# A nanobody against the helix and acidic loop of a TIGR01741 family protein

A methionine lay at the centre of this site on a bacterial TIGR01741 family protein, on a helix it shared with a tryptophan, tyrosines and several charged residues. Beside the helix ran a short acidic loop leading into a strand. Every structure here was modelled, and every statement about binding rests on a prediction rather than a measurement.

Target sequence, possibly one domain of the full protein: MTFEEKQSEMYNKIANEISGMIPVEWEKVYTIAYLDDEGGEVVFNYTKPGSDELNYYTDISRDYNISEKIFDDLWMNLYYLFMNLRDLFK

Starting nanobody: EVQLVESGGGLVQPGGSLTLSCAASGSSISFYPNAWYRQAPGKKRELVAGIISSGSTHYADSVKGRFTISRDNAKNSVYLQMNSLRAEDTAVYYCAVLRPRVYLTHHWGQGTLVTVSS

Predicted complex (target, then binder):
Amino acid sequence: MTFEEKQSEMYNKIANEISGMIPVEWEKVYTIAYLDDEGGEVVFNYTKPGSDELNYYTDISRDYNISEKIFDDLWMNLYYLFMNLRDLFK
Amino acid sequence: EVQLVESGGGLVQPGGSLTLSCAASGSSISFYPNAWYRQAPGKKRELVAGIISSGSTHYADSVKGRFTISRDNAKNSVYLQMNSLRAEDTAVYYCAVLRPRVYLTHHWGQGTLVTVSS
């Protein structure tokens, strides 16, 4: 598998994970990660179809009544995917 | 507040095996992501392995295939099975409870020393 094929595969995994964390239809997603060796921050925002209003990932658990335990597990999966993506560029 | 106590560290020859244990008290470890980190002399602490509350696992590339993280909820404990040990695995190993709020935060144990040497 080439570097470009691995990169594309990892982008697809990240996209699929974020899509699974948003419990409503969405049109655009914006995501960024700030990582170091111990931890970091992974954020994403999304728009709903027909709207430019940004919806923040930090509000999903509250707004859609998803347990913190479940949402934390989903966030950790996303965090680990970004860690793997970072490691690809090392 | 949760308290974490690591054990099982020691001196082991290259190619050997060792099992680290992390006993938790004060809170149930099963509701949080857990992880093992390590810090070699003169280096920053780095992630070795993680397990989320649902049981899915993640490994650093340097240990994948050699190390296994597991959790026993009845014993409120997390384990790290280390096989095919190498000199570069020498480090203080820490278990942690992770809190993925806005920024990933950690509650650390005191650490257990693993030395891999002839």

Residues are numbered sequentially along each chain, not by an antibody scheme. In the starting model, the target's methionine, M76, was surrounded by binder P33 from CDR1, I52 from CDR2, and P100 and L104 from CDR3. Framework residues Y37 and R45 reached target E38 in the acidic loop. Each step was made from the working design, the best variant up to that point, and compared with it.

## The CDRs along the target helix

Step 1 made the CDR3 swap L104S, and the variant was predicted to bind far worse. The leucine had rested against target W75, M76 and Y79 while its backbone hydrogen-bonded to that of target G40. With serine, the complex could not be modelled reliably. A small hydroxyl side chain probably could not cover this hydrophobic patch, and the leucine stayed.

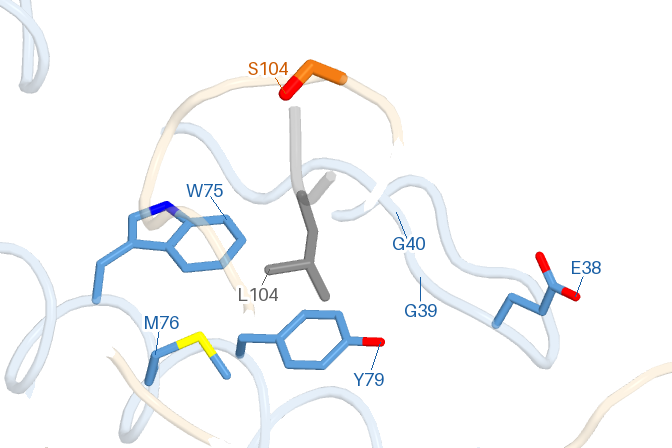
L104S is laid onto the earlier design's pose, with the old side chain gray, the new one orange and target residues, including G40, W75, M76 and Y79, blue. Only one of the repeated predictions is pictured each time, with dashes for its possible hydrogen bonds; some don't hold up in repeat predictions, and the text doesn't count them.

Step 2 combined P33I in CDR1 with I52K in CDR2 and came out far behind in the prediction. Both original residues had touched target M76, and the isoleucine had also lain against target D73. The variant had no dependable pose. Putting a charge beside the methionine may have been costly, as may losing the proline ring, but this pair could not separate the effects.

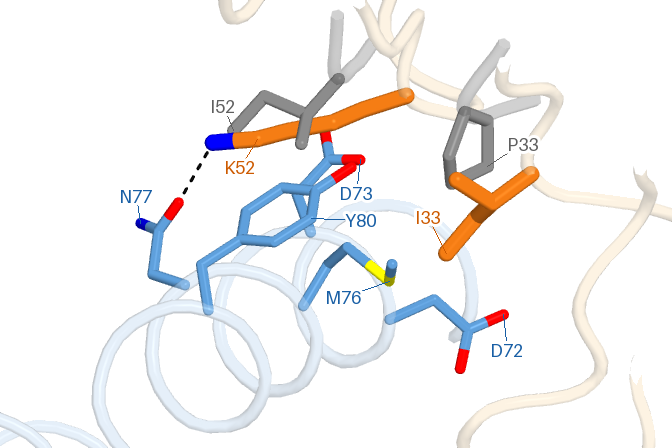
P33I and I52K are shown with target D72, D73, M76, N77 and Y80.

In step 3, S53T in CDR2 left predicted binding about the same. The serine had leaned on target K69 and hydrogen-bonded to target D73 through both backbone and side chain. Threonine kept all of this and added some packing against D73, presumably because it retains the hydroxyl while adding a methyl group. The working design was unchanged.

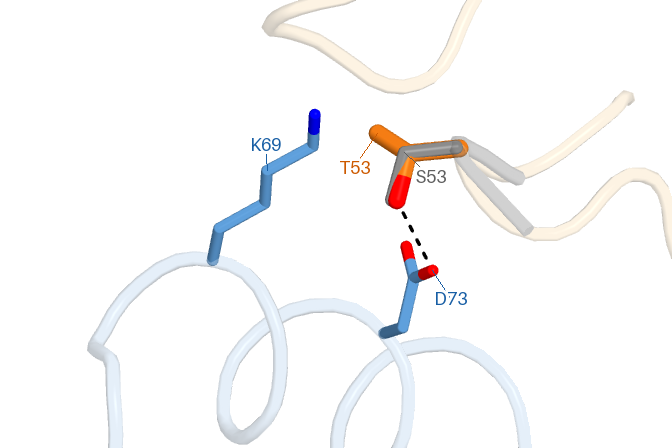
S53T is shown beside target K69 and D73.

Step 4 tried I52R alone, which was predicted to bind far worse. The isoleucine's fit against target D73 and M76 gave way to a complex too uncertain to interpret. Arginine might look like a natural partner for the aspartate, but the result suggested that compact, nonpolar packing mattered more here than an opposite charge. The swap was dropped.

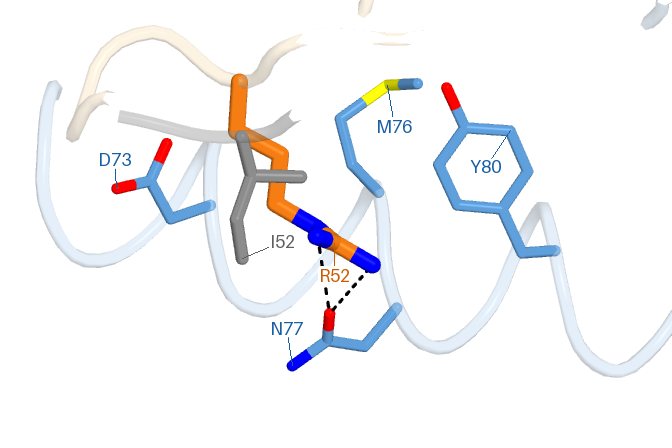
I52R is shown with target D73, M76, N77 and Y80.

Step 5 paired S53T with L98Q in CDR3, and the pair came out ahead in the prediction. T53 held the serine's contacts with target K69 and D73, while Q98, like the leucine before it, only grazed target M76 and Y80. The gains lay elsewhere: framework K44 settled against target D37 in a salt bridge, and binder V102 met target E41. Since S53T alone had been neutral, L98Q probably contributed, by itself or together with the threonine, though its own contacts did not show how. Both swaps entered the working design.

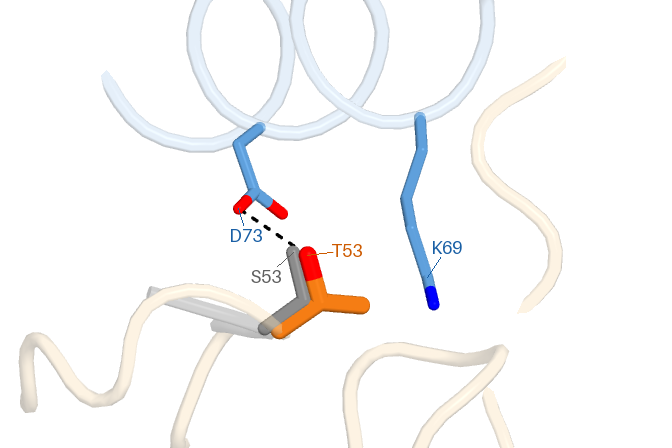
S53T, one swap of the pair, is shown with target K69 and D73.

With G50V in CDR2, step 6 was predicted to bind far worse. The glycine had only brushed target Y80, and the valine variant could not be placed with confidence. There may have been no room for a branched side chain, either against the target or within the nanobody, so glycine was retained.

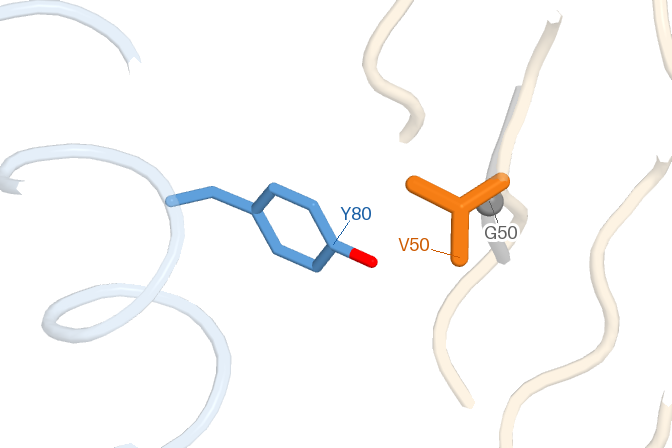
G50V is shown near target Y80.

## CDR3 beside the acidic loop and strand

Step 7 made the neighbouring swaps Y103N and L104W and came out behind in the prediction. The tyrosine had hydrogen-bonded to target D36 and lain along G40 and E41, whereas asparagine scarcely reached G40. Tryptophan lay against target D36, G39 and G40, giving up the leucine's contacts with W75, M76 and Y79 and its backbone bond to G40.

Binder Q98 gained contact with target M76, but the framework lost its salt bridges to target D37 and E38, along with the hydrogen bond from Y37. This suggested a shifted interface, for which neither swap could be blamed alone. Neither was kept.

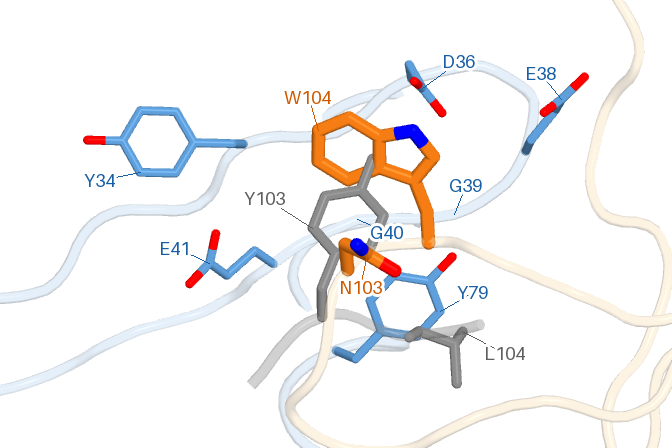
Y103N and L104W are shown with target residues including D36, G39, G40, E41 and Y79.

Step 8, T105S, came out level in the prediction and was not carried forward. Neither threonine nor serine made a lasting contact with the target, so the methyl group apparently mattered little at this CDR3 position.

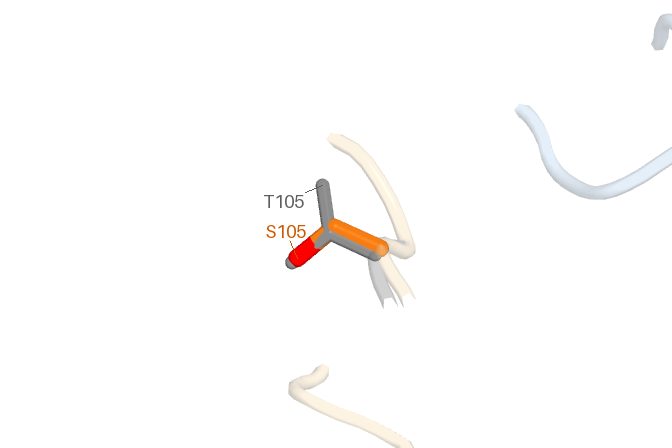
T105S is shown with no target residue close enough to draw.

Y103R followed in step 9 and was predicted to bind about as well as the working design. Arginine still lay along target G40 and E41, and it exchanged the tyrosine's hydrogen bond to D36 for a salt bridge with E41. Meanwhile, binder K44 lost its salt bridge to target D37, and L104 lost touch with target G39. A long, positive side chain suits this acidic edge, but the gains and losses seemed to cancel, and tyrosine stayed.

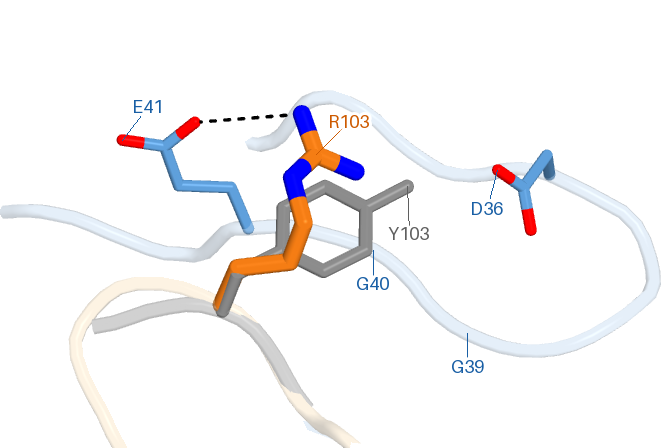
Y103R is shown with target D36, G39, G40 and E41.

## Around target W75 and M76

Step 10 introduced P33Y in CDR1 and came out far behind in the prediction. Proline had sat directly against target M76, and no trustworthy pose emerged with tyrosine. The aromatic ring may have crowded the helix, or the loop may have needed proline's constrained backbone.

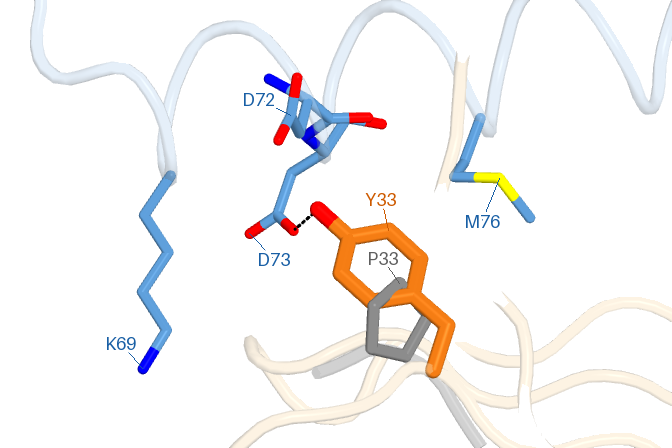
P33Y is shown with target K69, D72, D73 and M76.

In step 11, the L104D variant was predicted to bind far worse. Leucine had spanned from target G39 and G40 to W75, M76 and Y79, while the aspartate variant had no reliable placement. A carboxylate is costly to bury and would also lie close to the acidic loop. Together with the serine result, this pointed to a need for a hydrophobic side chain.

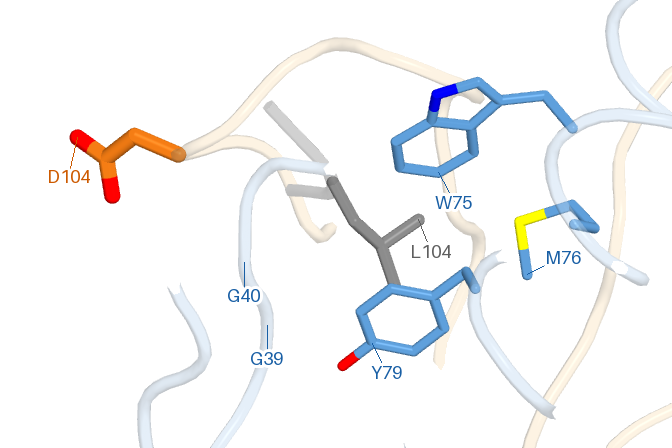
L104D is laid onto the earlier design's pose beside target G39, G40, W75, M76 and Y79.

Step 12 joined P100S to L104Y in CDR3, and the prediction put it far behind. The proline had nestled against target D72, W75 and M76, sharing the tryptophan and methionine with binder L104. The new complex was too uncertain to assign contacts. Both swaps changed shape and brought a hydroxyl to a largely nonpolar patch, so either or both could have been responsible.

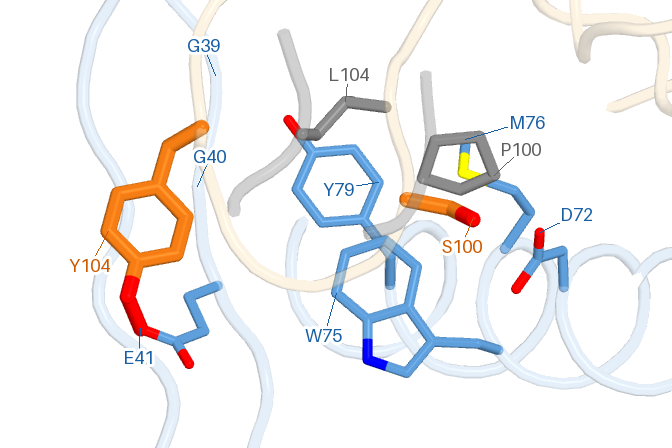
P100S and L104Y are shown with target residues including G40, D72, W75, M76 and Y79.

P33G, in step 13, was predicted to bind far worse. Glycine removed the ring that had touched target M76, and the model offered no convincing arrangement in its place. Since both a much larger and a smaller residue had fared badly, crowding alone could not explain this position. Proline's particular shape and stiffness seemed the likelier requirement, which also fitted the earlier pair containing P33I.

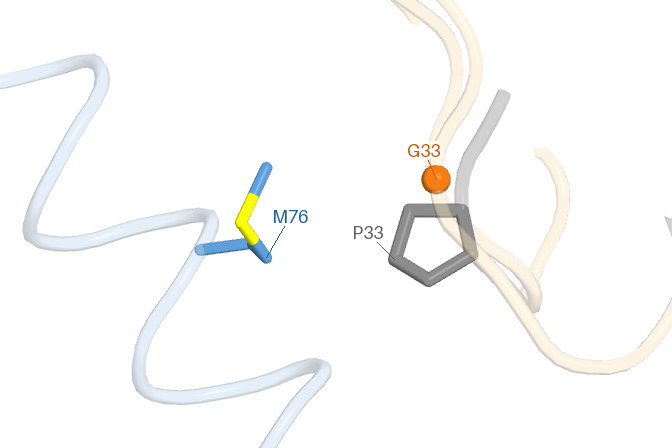
P33G is shown beside target M76.

Step 14 combined P100Q with Y103A and came out far behind in the prediction. The proline had met target D72, W75 and M76, and the tyrosine target D36, G40 and E41. Without a credible pose, I could only infer that CDR3 had lost support on the helix, the strand or both. The working design remained the one from step 5.

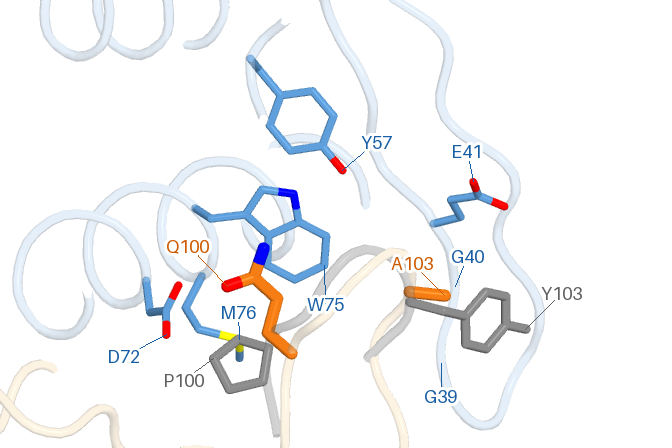
P100Q and Y103A are shown with target residues including G40, E41, D72, W75 and M76.

## CDR positions at the rim of the interface

Step 15 made the CDR2 swap S56G, which was predicted to bind better. Neither residue held a consistent contact with the target. Nearby, however, binder S54 gained a side-chain hydrogen bond to target D73, and framework L47 reached target M83. Glycine allows backbone angles that other residues disfavor and may have let CDR2 settle more comfortably on the helix. It joined the working design.

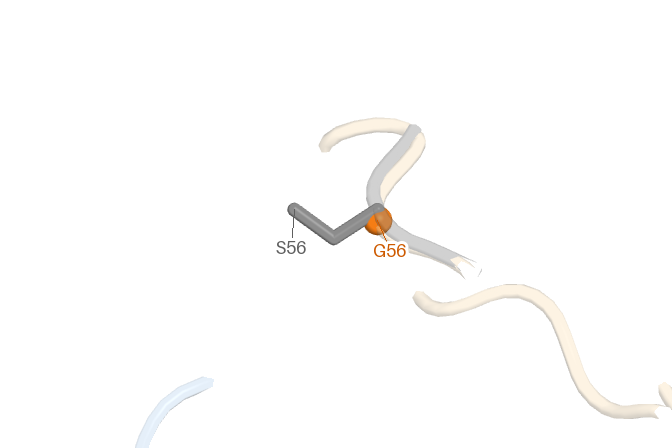
S56G is shown with no target residue near enough to draw.

In step 16, V102G in CDR3 came out behind in the prediction. Valine had pressed against target E41, whereas glycine only skimmed G40, E41 and Y57. The framework also lost packing between K44 and target D37, L47 and target M83, and W108 and target E38. Losing the side chain, or loosening the loop, may have altered how the whole nanobody sat. Valine was kept.

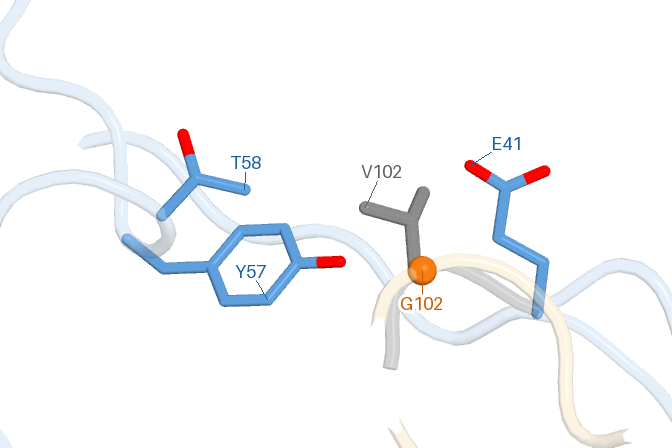
V102G is shown with target E41, Y57 and T58.

Step 17 repeated T105S, now with G56 present, and predicted binding was essentially unchanged. Once again neither side chain engaged the target in any sustained way, and threonine stayed.

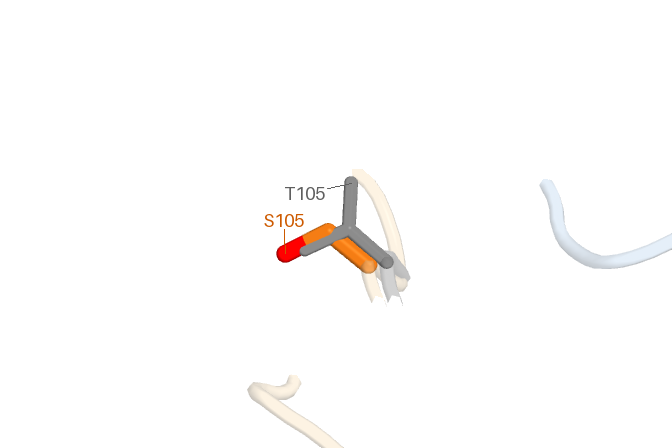
T105S is shown without target residues, none being close enough.

Step 18 placed N34M in CDR1, and the variant was predicted to bind better. Neither asparagine nor methionine had a persistent target contact, and the only gain was binder T53 fitting against target D73. Methionine might have improved the nanobody's own packing next to P33, but the contacts did not establish a cause. The swap was carried forward.

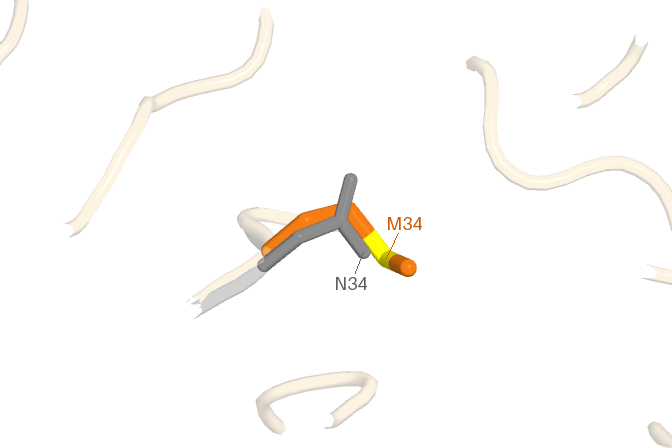
N34M is shown with no target residue within drawing range.

## The interface as a whole

The best design of the series carried N34M, S53T, S56G and L98Q, and it was predicted to bind far better than the start. Its interface was modelled with confidence and included a hydrogen bond from binder Q98 to target Y80, which a leucine side chain could not have made.

Final nanobody: EVQLVESGGGLVQPGGSLTLSCAASGSSISFYPMAWYRQAPGKKRELVAGIITSGGTHYADSVKGRFTISRDNAKNSVYLQMNSLRAEDTAVYYCAVQRPRVYLTHHWGQGTLVTVSS

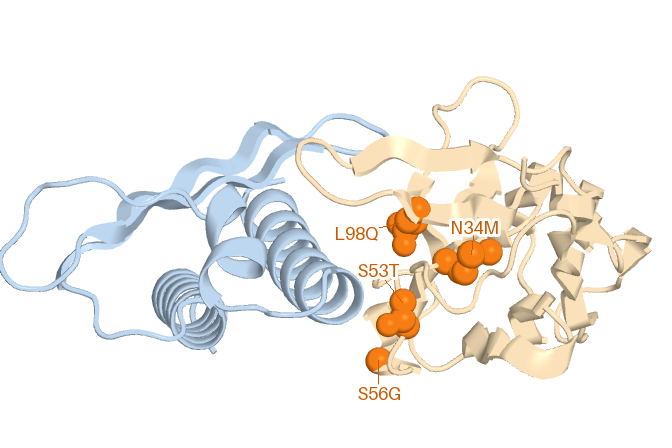
The final complex is shown with the target pale blue, the binder pale orange and the side chains that differ from the start as orange spheres.

The predictions favored compact, nonpolar residues around target M76: binder P33, I52, P100 and L104. The evidence for P100 was less direct, since it was only changed in pairs. Along the same helix, the favored design offered hydroxyls at binder positions 53 and 54 to target D73, and its R101, which was never varied, paired with target E68 and D72. At the acidic loop and strand, framework Y37, K44 and R45 held target D37 and E38, valine was preferred to glycine at binder position 102, and either tyrosine or arginine served at 103.

Away from the central patch, the predictions favored glycine at binder positions 50 and 56, methionine at 34, and glutamine at 98 in the company of T53. They argued against replacing P33, putting valine at 50, bringing a positive charge to 52, or placing a small polar or acidic residue at 104. On this acidic target, they favored keeping the binder's charges at the rim and a close hydrophobic fit over the methionine.